# Fitting a nanobody to a cyclic diguanosine monophosphate-binding protein

A surface that mixes hydrocarbon side chains, carboxylates and exposed backbone poses a double problem: a partner must cover the nonpolar parts while replacing the hydrogen bonds that polar groups made with water. The target here, a cyclic diguanosine monophosphate-binding protein from Shewanella, presented such a surface to a nanobody. All structures and binding effects described came from computational prediction, not laboratory measurement.

Target sequence: MKDKALVIDERRHFSRILFAASASIHQGENQWQTTILDLSLNGALVEEPVRFSHTGEPITLSFTLQGSDIELQMETELVHQRNHQLGLKCNIIDVDSISHLKRIVELNLGDASILNRELALFVEKHHSAD

Starting nanobody: QVQLVESGGGLVQPGGSLRLSCAASGFSISGLAKGWYRQAPGKQRELVARFSSLGLINYADSVKGRFTISGDNAKNTVYLQMNSLKPEDTAVYYCNAQERPIDFSYPAPQYWGQGTQVTVSS

In silico complex, binder last:
């Protein structure tokens, strides 16, 4: 009983830490370090980096799960920049990245109906692109 | 009526403690991003402590180890325990909640409380 409770607490703790971990954003030849403030299948909210300057080009968000070799990467579009935060809408994400992201959201959100709505939007967006 | 109402602010000596509460009504804070910002006179509003919609917690560097954010979904309330208070913690503290951004095409709606004053003075 004690060991099971400890494992659950450590898993939730690690998941929370990983989403607050540092990340990088790339735009053209520019790169900045940032922190992920929130995450969904369809995008991310990040802190605005020091000296960030948007050129209108796509922004690639990259981060790794702390304590693992798993790297997630998504190509995003800047859709809002307010209160020292950047709203990044995911336009392209590879199969491995979306699989890991889905698992992260599923484990931390705890509500399958909310996850299903995010998945439906993701599928709709990619179908309309085809 | 959708509201966030802060309470628990006041005057305290350096090294003291306060616990802020933010009760939500008219909507559920479960599954929302929620937390606390503060604004000192002549300064910009800054993040203090925040849950993301996935339950990730971010603290400002200046409060790490001294402040603890927590929540009670059954009471629809978020708390800020403030220990080892310093004069530089003097500010109006605001509760904030933000809807989960399923699609980042536009900013998710935010809700703000009226603020509660915290004054740390010897």
């Amino acid at each position: 009983m004690k060991d099971k409770a400890l494992v659950i607490d450590e898993r939730r703790h690690f998941s929370r830490i990983l989403f607050a971990a540092s990340a990088s954003i790339h735009q053209g030849e520019n790169q900045w370090q940032t922190t992920i403030l929130d995450l969904s299948l369809n995008g991310a909210l990040v802190e605005e980096p020091v000296r960030f300057s948007h050129t209108g080009e796509p922004i690639t968000l990259s981060f790794t799960l702390q304590g693992s070799d798993i790297e997630l990467q998504m190509e995003t579009e800047l859709v809002h920049q307010r209160n020292h935060q950047l709203g990044l809408k995911c336009n392209i994400i590879d199969v491995d990245s979306i699989s890991h992201l889905k698992r992260i959201v599923e484990l931390n959100l705890g509500d399958a109906s909310i996850l299903n709505r995010e998945l439906a939007l993701f599928v709709e967006k990619h179908h309309s692109a085809d | 009526q959708v509201q966030l109402v802060e309470s628990g602010g006041g005057l305290v000596q350096p090294g003291g403690s306060l616990r802020l509460s933010c009760a939500a009504s008219g909507f559920s804070i479960s599954g929302l991003a929620k937390g606390w910002y503060r604004q000192a006179p002549g300064k910009q509003r800054e993040l203090v402590a925040r849950f993301s919609s996935l339950g990730l917690i971010n603290y400002a560097d200046s409060v790490k180890g001294r402040f603890t954010i927590s929540g009670d979904n059954a009471k629809n309330t978020v708390y800020l325990q403030m220990n080892s208070l310093k004069p530089e913690d003097t500010a109006v503290y605001y509760c904030n909640a933000q809807e989960r951004p399923i699609d980042f095409s536009y900013p998710a709606p935010q809700y703000w409380g009226q603020g509660t004053q915290v004054t740390v003075s010897s």

Residues are numbered sequentially along each chain, not by an antibody scheme. Each trial altered the parent sequence, meaning the best binder up to that point.

## Trial 1: L54→D

Binder L54, in CDR2, lay against target L39, V105, N108 and L109. The variant was predicted to underperform the parent sequence by a wide margin. No reliable pose emerged; aspartate presumably lost leucine's fit and brought charge to a largely nonpolar patch.

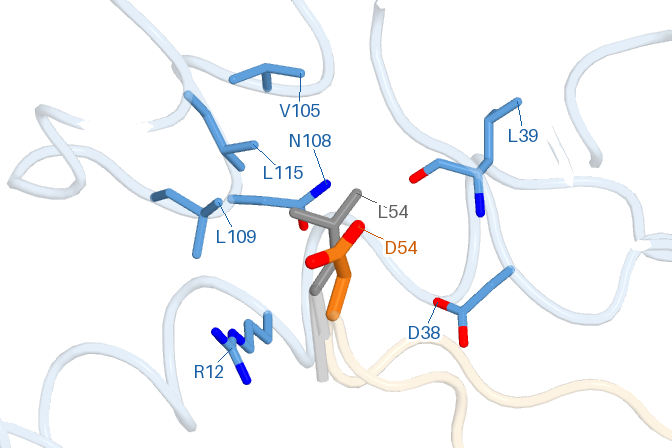
L54→D, with the old side chain gray, the new one orange, and target residues including L39, V105 and L109 blue. The close-ups each come from a single predicted structure, whose polar contacts are dashed; some don't hold up in repeat predictions, and the text doesn't count them.

## Trial 2: S52→Y and L56→F

In CDR2, S52 touched target D38, and L56 touched target F19. Together the substitutions weakened predicted binding. The complex could not be modelled confidently, leaving unclear which ring was responsible.

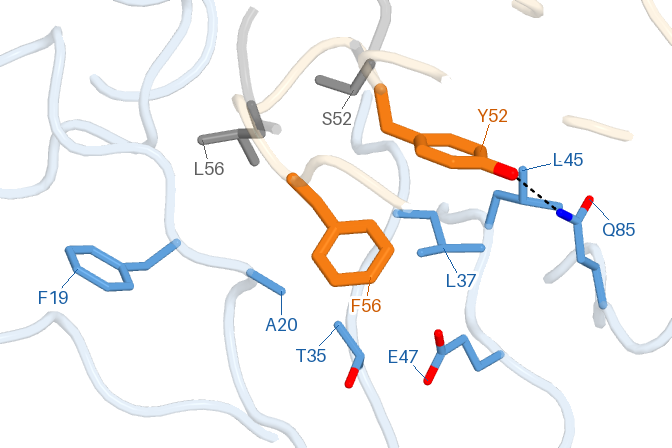
S52→Y and L56→F with target F19, T35 and L37.

## Trial 3: L54→Q and S105→D

Binder L54 occupied the nonpolar patch, while S105 in CDR3 had no consistent partner. The computed verdict was strongly detrimental. Placement was uncertain, but glutamine's polarity may have suited the patch poorly even without a charge.

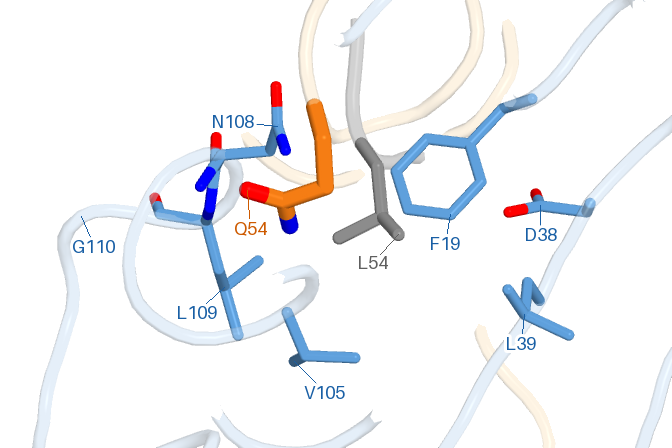
L54→Q, overlaid on the parent pose, with target L39, V105 and L109.

## Trial 4: L54→R, L56→F and I57→S

Binder L54 and L56 met the target's L39 patch and F19, respectively; I57 only grazed target A20. The change was predicted to destabilize binding greatly. No dependable contacts resulted, although replacing leucine with a charged residue was again a plausible cause.

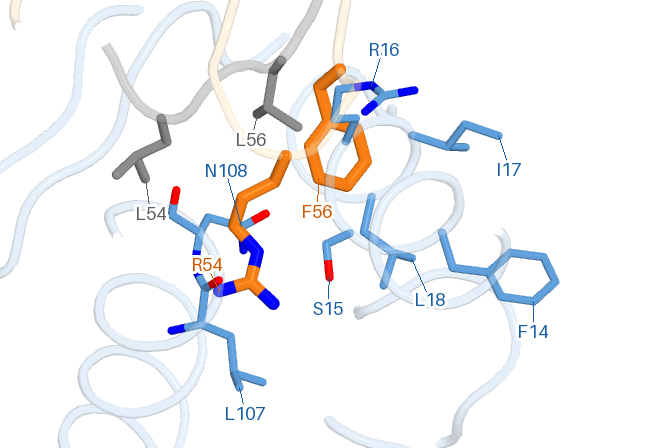
L54→R and L56→F, overlaid on the parent pose, with target R16, L18 and N108.

## Trial 5: L56→V, N58→D and F104→Y

Binder L56 touched target F19, and N58 skimmed target A20, I36 and L37. In CDR3, F104 nestled among target N42, G43, A44, V79, G87, L88 and K89. In prediction, the variant fell far behind the parent sequence. Without a trustworthy pose, the three effects could not be separated.

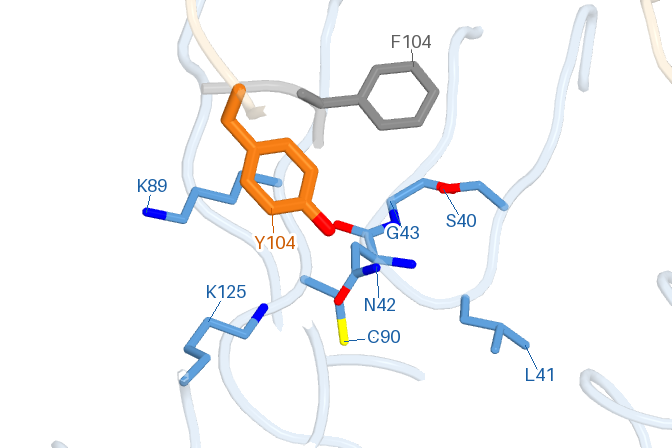
F104→Y, overlaid on the parent pose, with target N42, G43 and K89.

## Trial 6: S52→K, G55→D and I57→V

Within CDR2, S52 rested on target D38, while G55 and I57 brushed target R16 and A20. The substitutions sharply weakened modelled binding. Although the new charges looked complementary to nearby target residues, no credible pose formed to explain the result.

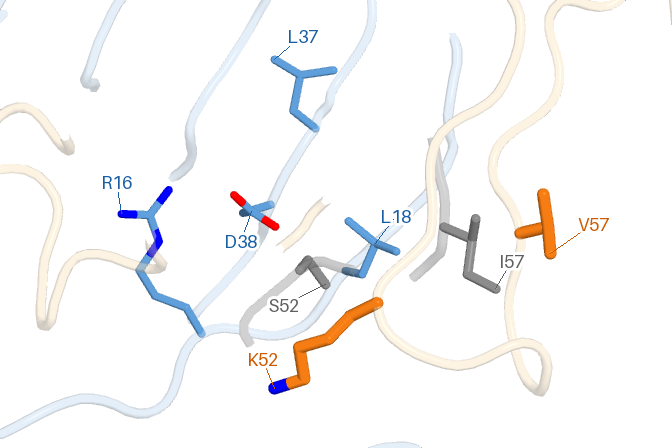
S52→K and I57→V with target R16, L37 and D38.

## Trial 7: L56→F

Binder L56 had rested against target F19. The substitution was predicted to be beneficial and entered the parent sequence. Phenylalanine kept that contact and reached target I36 and L37, probably covering more nonpolar surface. This also implicated S52→Y in the second trial's loss.

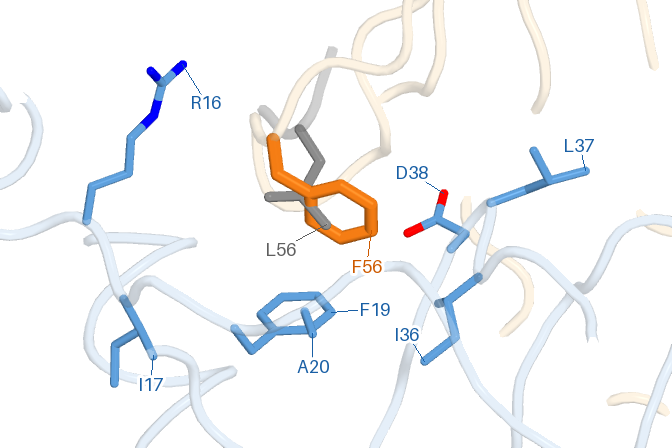
L56→F with target F19, I36 and L37.

## Trial 8: I57→L and R100→L

Binder I57 had no stable contact. R100, in CDR3, formed salt bridges with target D38 and E118, hydrogen-bonded to the target's L39 backbone, and touched its S40 and L109. The computed effect on binding was severely destabilizing. The pose was unresolved, but leucine's inability to pair with the carboxylates was the likely cause.

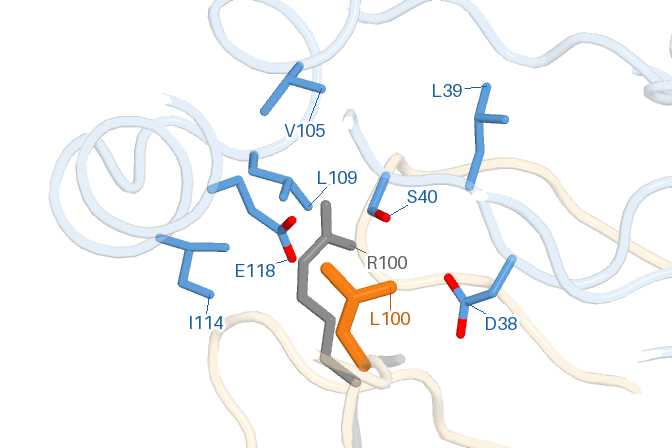
R100→L with target D38, L39 and E118.

## Trial 9: S53→T and N58→L

In CDR2, S53 made backbone and side-chain hydrogen bonds with target D38; N58 grazed target T35, I36 and L37. The variant was predicted to outperform the parent sequence and replaced it. T53 kept the bonds and added packing on D38, while L58 settled against target T35 and L37. Binder R50 gained packing on target L37 and Q98 bonded to target Q85, though S52 lost its contact. Extra packing around preserved hydrogen bonds may explain the joint gain.

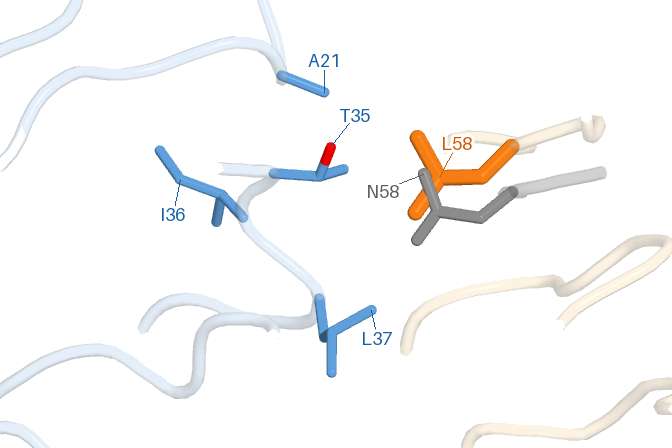
N58→L with target T35, I36 and L37.

## Trial 10: L54→I, F104→L and Y106→M

Binder L54 and F104 filled their respective patches, and Y106 in CDR3 made a backbone hydrogen bond with target H80. The substitutions greatly weakened predicted binding. I54 retained only target L109, L104 kept only target G43, G87 and K89, and M106 scarcely reached H80. Binder F56 gained contact with target D38, but hydrophobic character apparently could not compensate for altered shape.

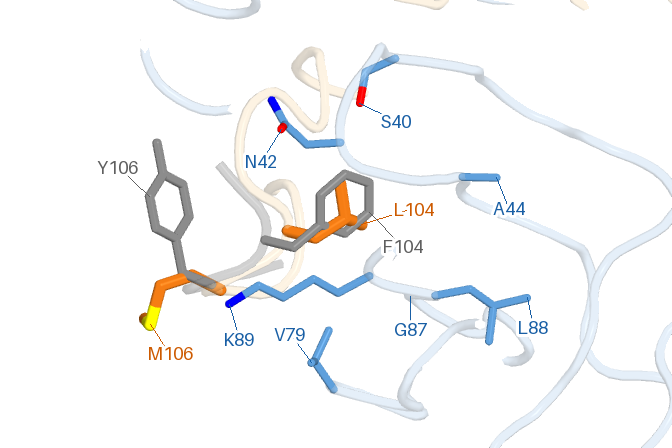
F104→L and Y106→M with target N42, G87 and K89.

## Trial 11: F56→L and R100→W

Binder F56 covered target F19 and I36, while R100 bridged target D38 and E118. The prediction was heavily detrimental. No firm pose emerged; reversing an earlier gain and removing the salt bridges probably both contributed.

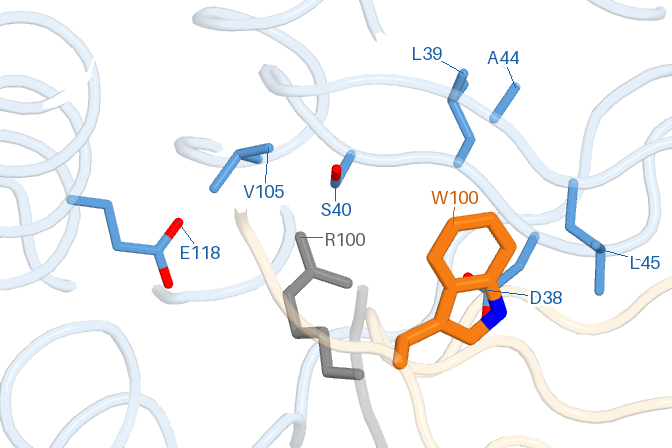
R100→W with target D38, S40 and E118.

## Trial 12: L54→F, I102→E and P107→G

Binder L54 sat in its patch; in CDR3, I102 touched target I114 and E118, and P107 touched target H80. The change was computed to be highly destabilizing for binding. With the geometry uncertain, crowding by phenylalanine, repulsion between glutamates and a looser loop all remained possible causes.

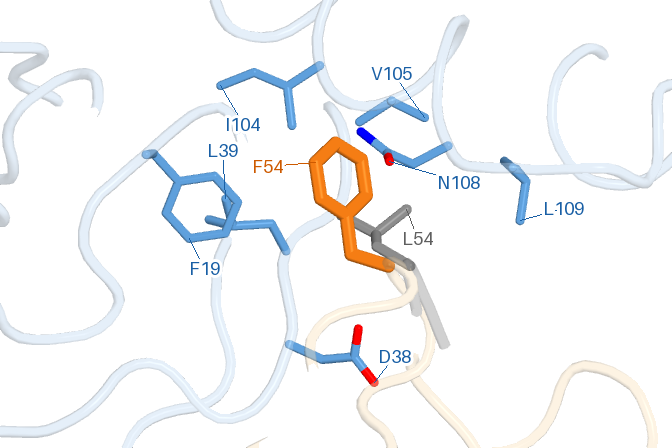
L54→F, overlaid on the parent pose, with target L39, V105 and L109.

## Trial 13: R50→F, T53→I and Y106→L

Binder R50, T53 and Y106 hydrogen-bonded to the target's L37 backbone, D38 and H80, respectively. The variant was expected to perform far below the parent sequence. It could not be placed reliably, perhaps because nonpolar side chains left the target's polar groups unpaired.

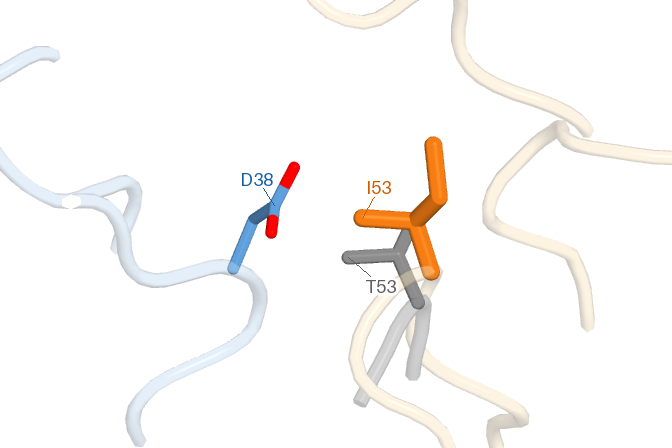
T53→I with target D38.

## Trial 14: L58→T, P101→N and F104→W

Binder L58 touched target T35 and L37. In CDR3, P101 touched target D38 and made a backbone hydrogen bond with target S40, while F104 lay over target G43 and G87. The computed verdict was beneficial, and all three substitutions were carried forward.

W104 added a hydrogen bond to target S40 and packing on target L45, giving up V79 and L88. T58 kept only target L37, and N101 merely brushed S40. Framework Y37 bonded to target Q85 in place of binder Q98, and framework Q44 met target H84; binder S52 regained its packing as R50 lost its own. Tryptophan's broad ring and donor NH plausibly helped, but their contribution was not isolated.

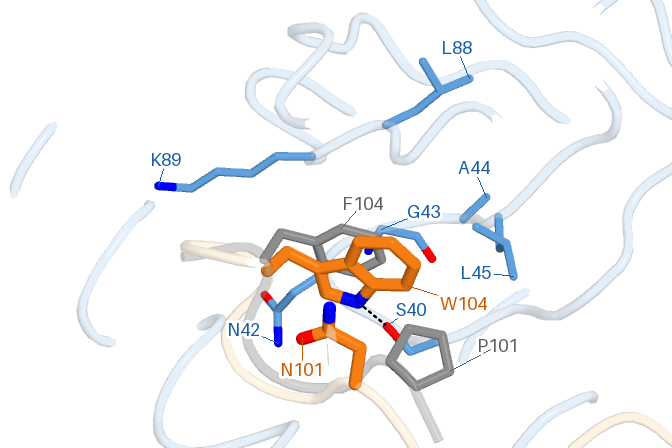
P101→N and F104→W with target S40, G43 and L45.

## Trial 15: F51→H, F56→Y and W104→I

Binder F51 in CDR2 had no lasting contact, F56 covered target F19, I36 and L37, and W104 bonded to target S40. The substitutions weakened predicted binding substantially. In a shifted pose, H51 grazed target L6, while Y56 touched target F19 and A21 and bonded to the I36 backbone. I104 still packed broadly, and new hydrogen bonds appeared, but tryptophan's bond and the framework contacts vanished. Those losses may have outweighed the gains.

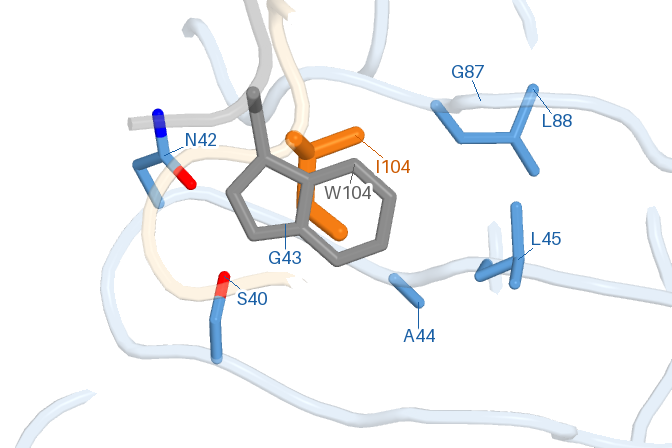
W104→I with target S40, N42 and L45.

## What the predictions favor

The best design came from trial 14 and was predicted to bind far better than the start. It carried S53→T, L56→F, N58→T, P101→N and F104→W.

Final nanobody: QVQLVESGGGLVQPGGSLRLSCAASGFSISGLAKGWYRQAPGKQRELVARFSTLGFITYADSVKGRFTISGDNAKNTVYLQMNSLKPEDTAVYYCNAQERNIDWSYPAPQYWGQGTQVTVSS

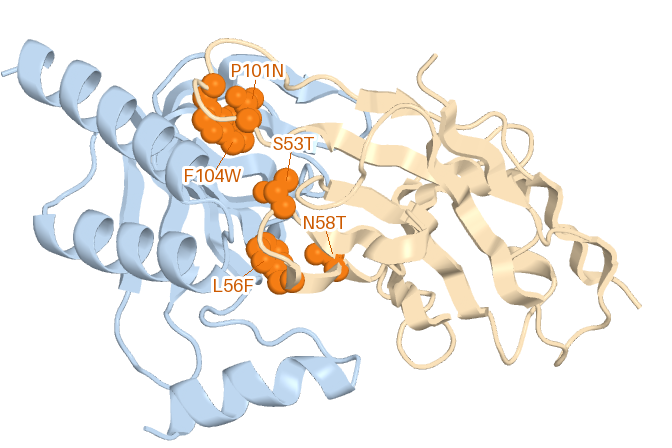
The final complex, with the target pale blue, the binder pale orange, and side chains differing from the start as orange spheres.

The predictions favor closely fitted nonpolar side chains around a polar center. The binder's nonpolar anchors are leucine at 54 against target L39, V105 and L109, phenylalanine at 56 across target F19, I36 and L37, and tryptophan or phenylalanine at 104 over target G43 and G87. Between them, arginine at 100 pairs with target D38 and E118, while arginine at 50 and a small hydroxyl side chain at 53 also engage D38.

They disfavor polarity or altered shape at 54, bulk at 52, nonpolar replacements at 50, 53 and 100, and aliphatic residues at 104. Only L54→D and L56→F were tested alone, so the other preferences remain inferences from combined substitutions.